Mutating an antibody Fv against a YbgC/YbaW family thioesterase

The starting design is an antibody Fv that sits on loops and a small helical patch of a bacterial YbgC/YbaW family acyl-CoA thioester hydrolase. All structures and outcomes here are computed predictions, with no affinity measurements behind them.

Target: MLEMQIQPRFQETDALGHINNTVPAVWFESARDPLFRIFSPDLDVHNWHLIIAGYTVQFKRELFYGQSVTIKTGVRRIGSSSFTIWQEAWQQGELAVTGETTLIHFDYRARQSIPLSETHREGLRAWLIES

Starting design: VH: EVQLVESGGGLIQPGGSLRLSCAASGLTISNYMMSWVRQAPGKGLEWVSVILQNGRTFYADSVKGRFTISRDNSKNTLYLQMNSLRAEDTAVYYCARMNKHLDSWGQGTLVTVSS VL: DIQMTQSPSSLSASVGDRVTITCQASQDIINDLNWYQQKPGKAPKLLIYDATSLQTGVPSRFSGSGSGTDFTFTISSLQPEDIATYYCQQDSRLPLTFGQGTRLEIK

Computed backbone of the complex, before any changes:
């Protein structure tokens, strides 16, 4: 899986003394960029062919300021026009948050899905998670 | 109305100890992060310490090991225990609520450390 | 630690003038930048949070802008009651750090 180290910001701490529950979704979004570069190497919004079909986040443990967080990102499934990204947030060796995001290869002008190319499939397959 | 009232300041010799209190009204201190910020006479603001809602504490390096932030939720009061005081600890000490930001401040209490 | 550098350290302006104070962070703090007003003998008062957001009850002549490392605080039309020292402060990382302050005087 891809790994990204995050230092939580102190300002991200909520009224309960934990990292706000919306923050991991933002970290997960940033951590998906290496997979998005398979489709758009420069992440150009004017030549963008991905749309999010849906996404879930599950909270296992609280996250805290003062300790680094490791974001792990991989591909769970590759469909004909879609793929699913799986993400984990770890702090102090404990799994704290999981996320799953479904992306669709999409033609915005035609407003329809388009098949993943073999180049796309090879790029995604490099990060495919077994089981 | 939120009100924070500091007390316990005074003149103390180097090496001495002092406990500051901050009595809160119009807010429940256990619902917020609470901070101490100090200001030496004629100088700028320096953050000293914070206590989080879950009880975790953090300190500026200049006071770490000498100062202890704590609270008594039954008295709705924040404390700063200051040990091994030095001349450079001379300042007005402000108690402040952090509702994400330092949005409510007391009027401060003066601590003077001088032989 | 994140150092906050304010400019200028003092300034003099007339009632009705536009006043601008700048603040530079030693590293990227995104928008984790607050502005405080401190009048002589008084506690600081929060004016602006998250670089641009006006605290409740603060007059609209006060504003903030910027992101990353460079931030600006503006008083659109200076009033006599605005005599104070102004501080920027970051809350991106502990220790929380303040700029050295800008003392504002009215001519």
């Amino acid at each position: 899986m891809l790994e990204m180290q995050i230092q939580p910001r102190f300002q991200e701490t909520d009224a309960l003394g934990h990292i706000n529950n919306t923050v991991p979704a933002v970290w997960f979004e940033s951590a998906r960029d290496p997979l998005f570069r398979i489709f758009s190497p420069d992440l150009d919004v004017h030549n963008w062919h991905l749309i999010i079909a849906g996404y879930t986040v599950q909270f296992k443990r609280e996250l805290f300021y003062g300790q680094s967080v490791t974001i792990k990102t991989g591909v769970r499934r590759i469909g004909s026009s879609s793929f699913t990204i799986w993400q984990e947030a770890w702090q102090q060796g404990e799994l704290a948050v999981t996320g799953e995001t479904t992306l669709i290869h999409f033609d915005y002008r035609a407003r329809q899905s388009i098949p993943l190319s073999e180049t796309h499939r090879e790029g995604l397959r490099a990060w495919l998670i077994e089981s | 109305e939120v009100q924070l009232v500091e007390s316990g300041g005074g003149l103390i010799q180097p090496g001495g100890s002092l406990r500051l209190s901050c009595a809160a009204s119009g807010l429940t201190i256990s619902n917020y992060m609470m901070s101490w910020v100090r200001q030496a006479p004629g100088k700028g603001l320096e953050w000293v310490s914070v206590i989080l809602q879950n009880g975790r504490t953090f300190y500026a390096d200049s006071v770490k090991g000498r100062f202890t932030i704590s609270r008594d939720n039954s008295k709705n009061t924040l404390y700063l225990q200051m040990n091994s005081l030095r001349a450079e600890d001379t300042a007005v000490y402000y108690c402040a609520r952090m509702n994400k930001h330092l949005d409510s401040w007391g009027q401060g209490t003066l601590v003077t450390v001088s032989s | 630690d994140i150092q906050m550098t304010q400019s200028p350290s003092s300034l003099s302006a007339s009632v009705g003038d536009r006043v601008t104070i700048t603040c530079q962070a030693s590293q990227d703090i995104i928008n984790d930048l607050n502005w405080y007003q401190q009048k002589p003998g008084k506690a600081p008062k929060l004016l602006i949070y998250d670089a641009t957001s006006l605290q409740t009850g603060v007059p609209s002549r006060f504003s903030g802008s910027g992101s990353g490392t460079d931030f600006t605080f503006t008083i659109s039309s200076l009033q006599p009651e605005d005599i104070a020292t102004y501080y920027c402060q970051q809350d991106s990382r502990l220790p929380l750090t303040f700029g050295q302050g800008t003392r504002l005087e009215i001519k």

Binder residues are marked HC (heavy chain) or LC (light chain) and numbered sequentially along each chain; unmarked residues belong to the target.

Target Phe10 lies among HC Met33, HC Met98, LC Leu94 and LC Leu96. Beside it, Arg9 forms a salt bridge with LC Asp32, and Gln11 hydrogen-bonds to LC Asp50 and LC Asp91. The binder's CDR-H2 loop reaches the backbone of Ala15 and Gly17 and rests against Phe64 and Tyr65. Each step mutates the current lead, the best design so far.

1. LC Ser92Asn/Leu96Phe changes two neighbours of Phe10: the serine bonds to it backbone to backbone, and the leucine packs against it. The variant performs about the same in silico and is not kept. Both contacts persist and LC Asn92 reaches Arg9, but HC Met98 loses its Phe10 packing and LC Asp91 its Gln11 bond. Gains and losses may cancel.

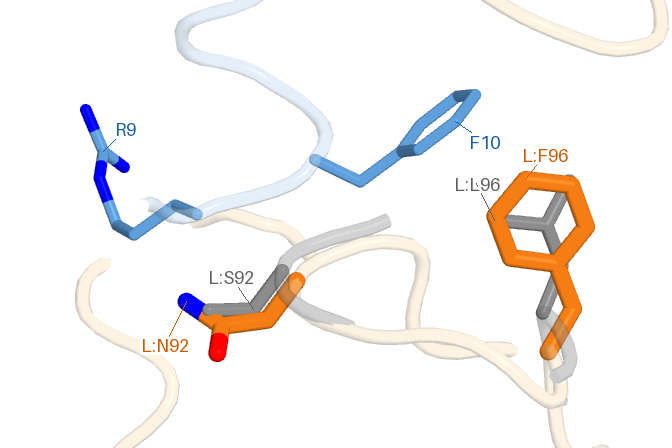
LC Ser92Asn/Leu96Phe beside Arg9 and Phe10, with old side chains gray, new ones orange and target residues blue. These views use one predicted model apiece and draw its polar contacts as dashes; only those that persist from model to model count as bonds in the text.

2. In HC Gln53Ser/LC Leu94Val, the glutamine lies against Ala15 and bonds to its backbone, while the leucine touches Phe10 and Tyr65, bonding to the latter through its own backbone. The pair is predicted to stabilize the complex and becomes the current lead. Both hydrogen bonds survive, and HC Val50 and HC Phe58 now meet Phe10 as HC Met98 recedes. Smaller side chains may let CDR-H2 settle closer, though neither mutation can be credited alone.

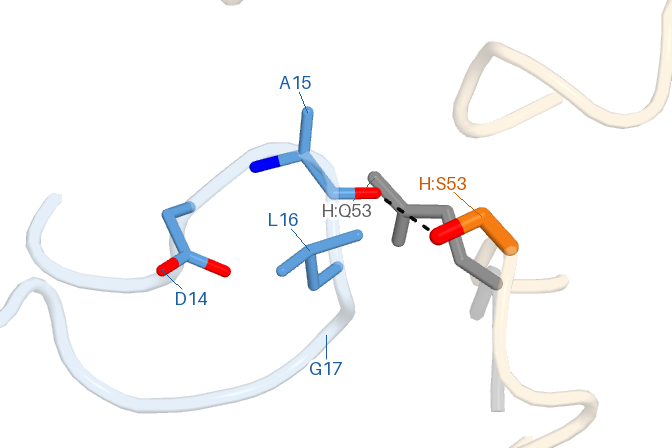
HC Gln53Ser beside the target loop from Asp14 to Gly17.

3. HC Met98Phe/LC Leu96Tyr replaces a methionine that grazes Phe10 and a leucine that packs against it. The variant underperforms severely in silico and is dropped. No reliable binding arrangement emerges, so contacts cannot explain the result, although two added rings might crowd Phe10.

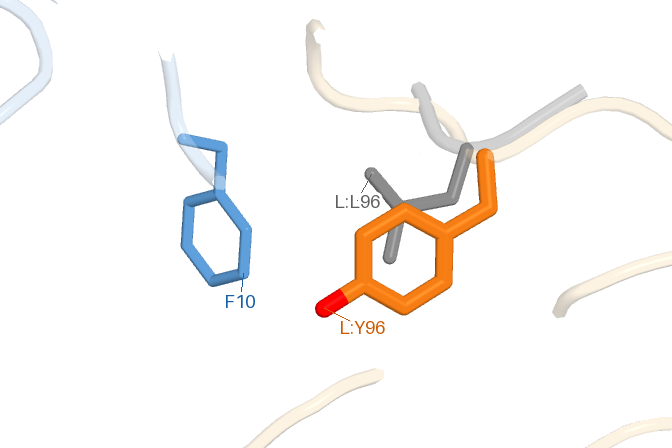
LC Leu96Tyr with target Phe10.

4. LC Ser92Pro/Arg93Pro alters the serine bonded to Phe10's backbone and an arginine that only brushes Gln7, Pro8, Phe10 and Tyr65. It is predicted to destabilize the complex greatly, and the current lead stays. The variant cannot be placed with confidence. Proline lacks an amide hydrogen and restricts the backbone, so two in succession may distort CDR-L3.

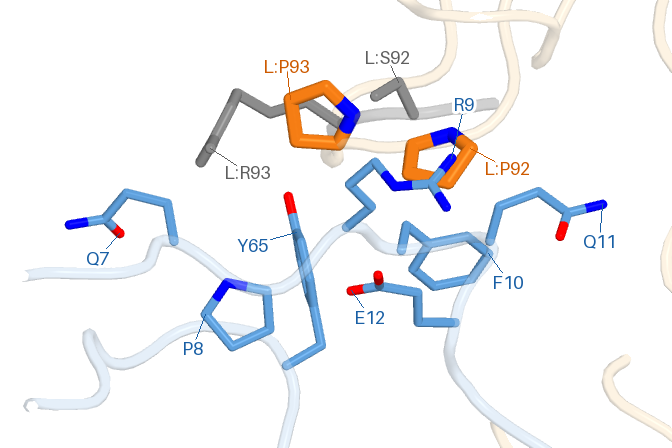
LC Ser92Pro/Arg93Pro laid onto the earlier design's pose, with Gln7 through Glu12 and Tyr65.

5. LC Asn31Gly/Asp91Glu changes an asparagine at the fringe of Arg9 and an aspartate bonded backbone to backbone with Gln11. Predicted stability is essentially unchanged, and neither mutation carries forward. LC Gly31 makes no lasting contact, while LC Glu91 keeps the bond, plausibly because it involves no side-chain atoms.

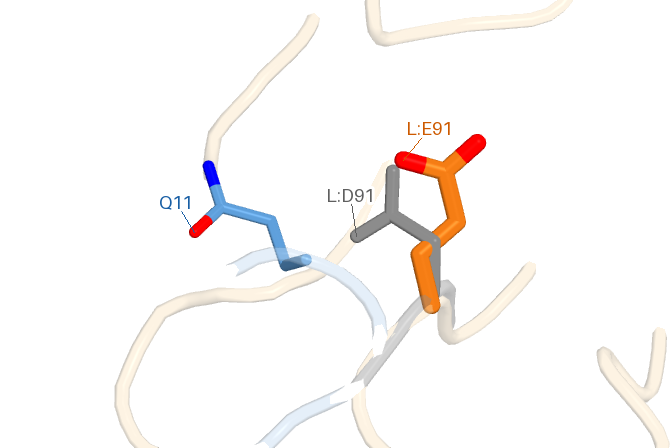
LC Asp91Glu next to Gln11.

6. HC Asn54Ile/LC Leu96Arg replaces an asparagine that touches Gly17 and bonds to its backbone, together with a leucine lying against Phe10. In silico it underperforms by a wide margin and is discarded. HC Ile54 meets His18 and Phe64 instead, HC Arg56 leaves Phe64, and LC Arg96 still touches Phe10. Losing the Gly17 bond or placing a charge in a hydrophobic cluster could each be costly.

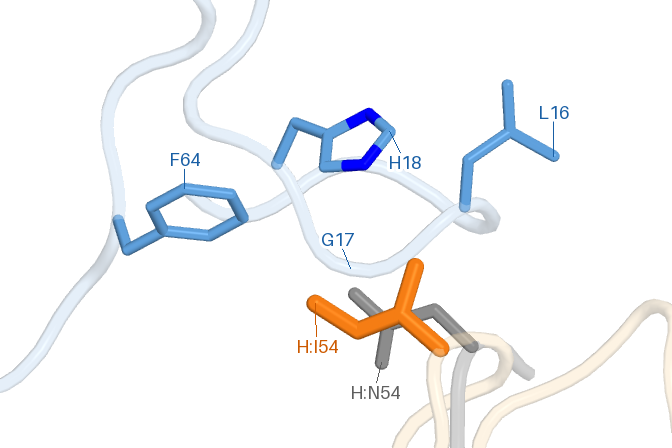
HC Asn54Ile with Leu16, Gly17, His18 and Phe64.

7. In HC Met33Phe/LC Arg93Tyr, the methionine rests on Phe10 and Thr13, and the arginine makes only glancing contacts. This variant outperforms the current lead in silico and replaces it. HC Phe33 keeps both partners and adds Gly17, while LC Tyr93 lies against Arg9. HC Met98 returns to Phe10, and Gln11 trades its LC Asp50 bond for new ones with LC Asp91 and the HC Lys100 backbone. The rings probably cover more surface, and removing a positive charge near Arg9 may help, but the contributions cannot be separated.

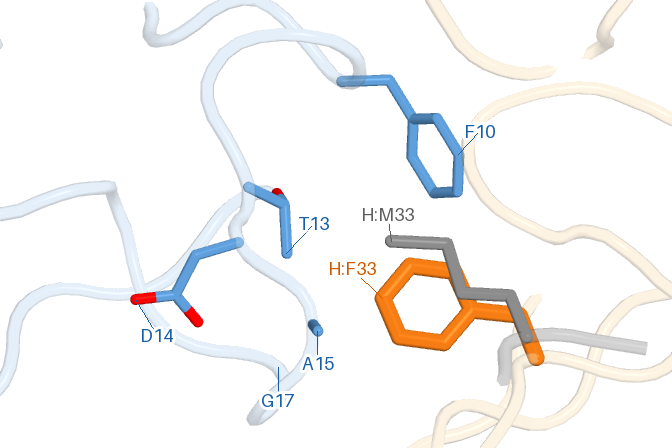
HC Met33Phe among Phe10, Thr13, Asp14, Ala15 and Gly17.

8. HC Phe33Leu/Asn54Gln exchanges the ring spanning Phe10, Thr13 and Gly17 and lengthens the amide bonded to Gly17. The pair is predicted to destabilize the complex and is set aside. HC Leu33 touches Phe10 and Ala15, HC Gln54 merely skims Leu16 and His18, and both new Gln11 bonds vanish. The fit around Gly17 seems to depend on side-chain shape and length.

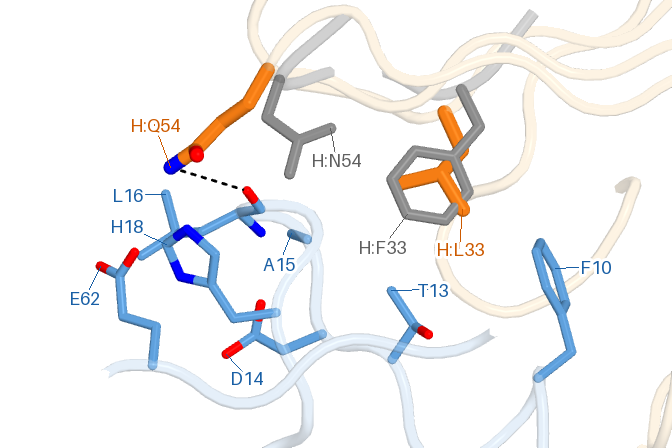
HC Phe33Leu/Asn54Gln with target residues including Phe10, Thr13, Ala15, Leu16 and His18.

9. LC Asp91Gly/Leu96Ile removes an aspartate that touches and hydrogen-bonds to Gln11, and reshapes a leucine contacting Phe10. It underperforms in silico, so the current lead stands. LC Ile96 still meets Phe10, but LC Gly91 hardly reaches the target, HC Val50 loses Phe10 and HC Lys100 loses its Gln11 bond. Poorer support for Gln11 is one likely cause.

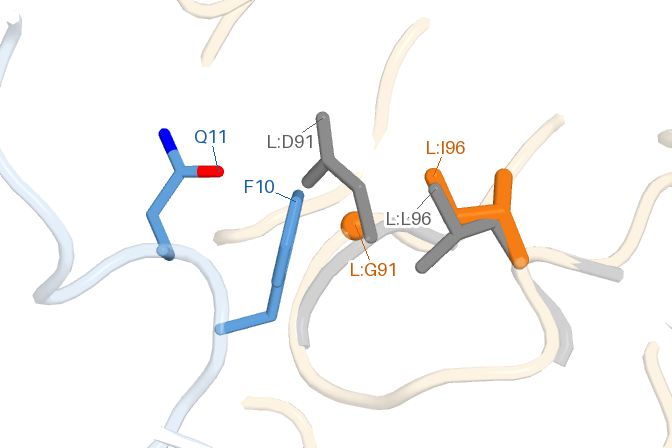
LC Asp91Gly/Leu96Ile beside Phe10 and Gln11.

10. HC Asn54Arg/LC Tyr93Asp puts charges in place of the asparagine bonded to Gly17 and the tyrosine against Arg9. The mutations are predicted to destabilize the complex and are not retained. HC Arg54 bonds to the Leu16 backbone and forms a salt bridge with Glu62, and LC Asp93 bonds to Tyr65. These polar gains apparently fail to repay the lost contacts with Gly17, Arg9, Gln11 and Phe64.

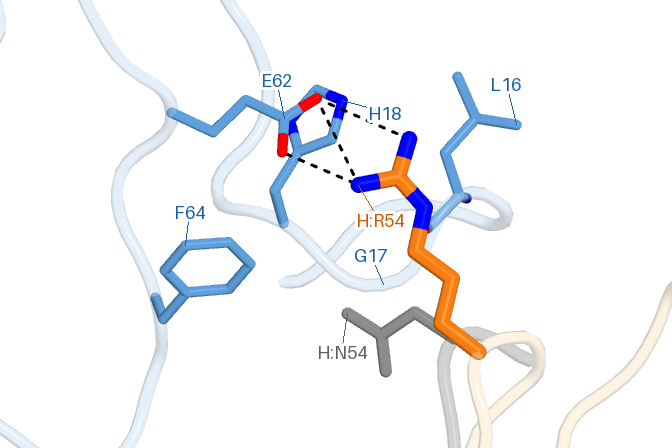
HC Asn54Arg with Leu16, Gly17, His18, Glu62 and Phe64.

11. HC Leu52Lys/His101Trp changes a leucine that now packs against Phe10 and a histidine that grazes Gln11. The variant underperforms heavily in silico and is dropped. HC Lys52 bonds to the Gly17 backbone instead, HC Trp101 stays peripheral, and HC Arg56 loses Phe64. Removing a hydrophobic neighbour of Phe10 may be responsible, though the bulky tryptophan could also disturb CDR-H3.

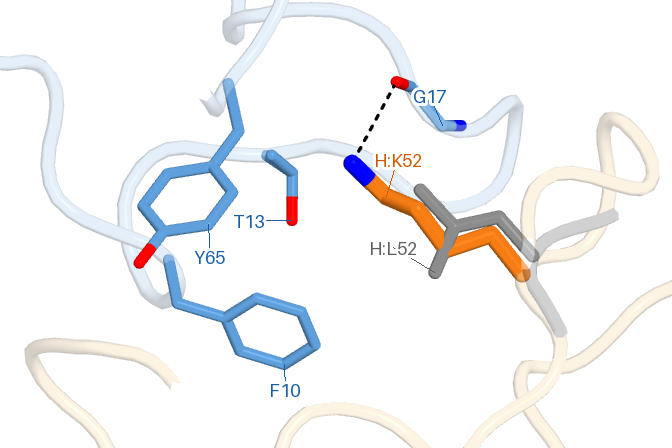
HC Leu52Lys among Phe10, Thr13, Gly17 and Tyr65.

12. HC Asn54Ser/Lys100Asn shortens the asparagine bonded to Gly17 and a lysine whose backbone bonds to Gln11. It is predicted to destabilize the complex sharply and is not kept. HC Asn100 preserves the backbone bond, but HC Ser54 only brushes Leu16 and Gly17, HC Phe33 loses Gly17 and HC Arg56 loses Phe64. Serine may be too short to anchor this loop, although the lysine's loss could contribute.

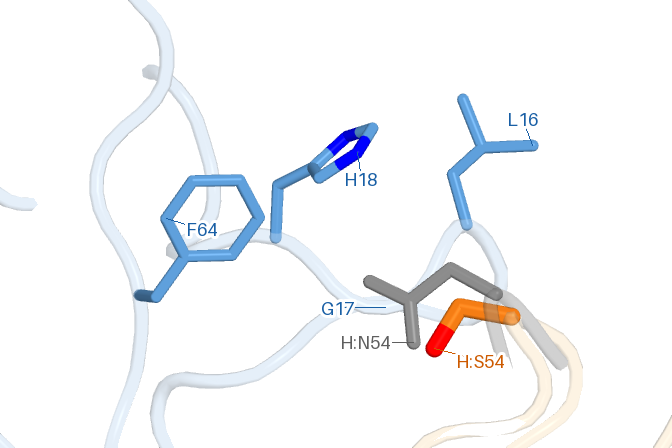
HC Asn54Ser near Leu16, Gly17, His18 and Phe64.

13. In HC Ser53Gly/Phe58Asn, the serine bonds to the Ala15 backbone and the phenylalanine rests on Tyr65. The variant greatly underperforms the current lead in silico and is discarded. HC Gly53 bonds to Ala15 through its backbone, but HC Asn58 only grazes Phe10, and HC Arg56 loses its Tyr65 bond. Uncovering Tyr65 probably hurts, and glycine may loosen CDR-H2.

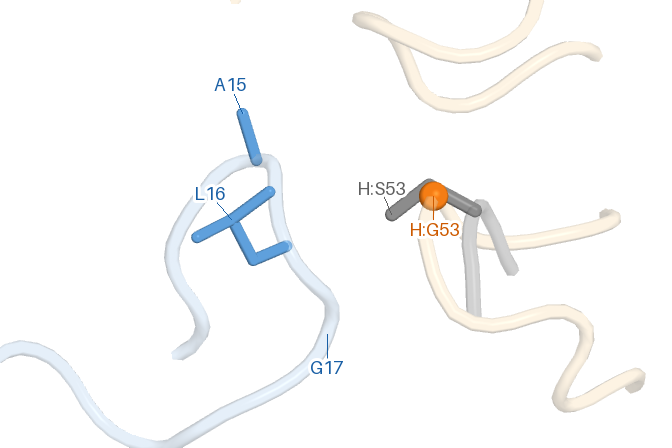
HC Ser53Gly beside Ala15, Leu16 and Gly17.

14. HC Arg56Met/LC Val94Ile replaces an arginine that touches Phe64 and bonds to the Tyr65 backbone, and a valine contacting Phe10 and Tyr65. The result is roughly a tie in silico, leaving the current lead in place. HC Met56 keeps Phe64 but lacks the bond, LC Ile94 retains the valine's contacts, and HC Val50 loses Phe10. Packing on Phe64 may matter more than the arginine's hydrogen bond.

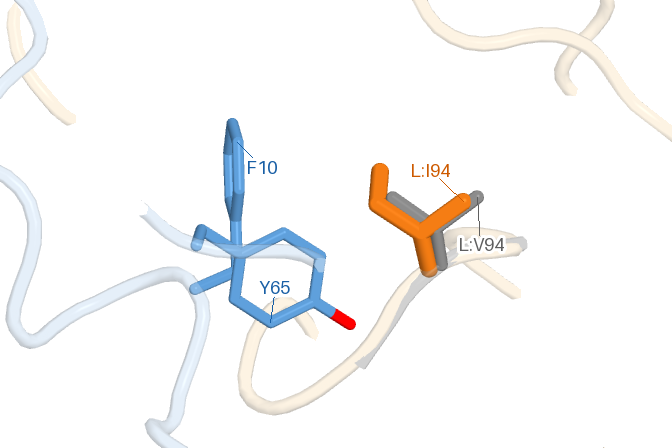
LC Val94Ile with Phe10 and Tyr65.

The best design is the one from step 7, carrying HC Met33Phe/Gln53Ser and LC Arg93Tyr/Leu94Val. It far outperforms the starting design in silico, although its interface is predicted with only moderate confidence.

Final design: VH: EVQLVESGGGLIQPGGSLRLSCAASGLTISNYFMSWVRQAPGKGLEWVSVILSNGRTFYADSVKGRFTISRDNSKNTLYLQMNSLRAEDTAVYYCARMNKHLDSWGQGTLVTVSS VL: DIQMTQSPSSLSASVGDRVTITCQASQDIINDLNWYQQKPGKAPKLLIYDATSLQTGVPSRFSGSGSGTDFTFTISSLQPEDIATYYCQQDSYVPLTFGQGTRLEIK

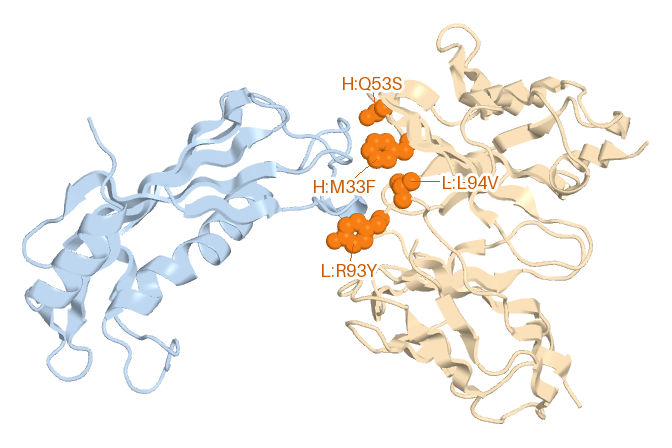
The whole final complex, with the target pale blue, the binder pale orange and side chains that differ from the start as orange spheres.

Because every step pairs two mutations, preferences at single positions remain inferences. The predictions favor a hydrophobic enclosure for Phe10, built from an aromatic ring at HC 33 with HC Val50, HC Leu52, HC Met98, LC Leu96 and valine or isoleucine at LC 94. Along the Ala15 to Gly17 backbone, they favor a small polar serine at HC 53 and asparagine at HC 54; every variant replacing that asparagine loses its Gly17 bond and underperforms. Tyr65 appears to want an aromatic partner at HC 58, and Phe64 a long side chain at HC 56. Arg9 is served by acidic LC Asp32 and aromatic LC Tyr93, and Gln11 by an acidic residue at LC 91 and the HC 100 backbone.

The predictions disfavor positive charges at HC 52 or LC 96, simultaneous rings at HC 98 and LC 96, paired prolines at LC 92 and LC 93, and glycine at HC 53 or LC 91. They also favor preserving existing packing and backbone bonds over trading them for a new salt bridge.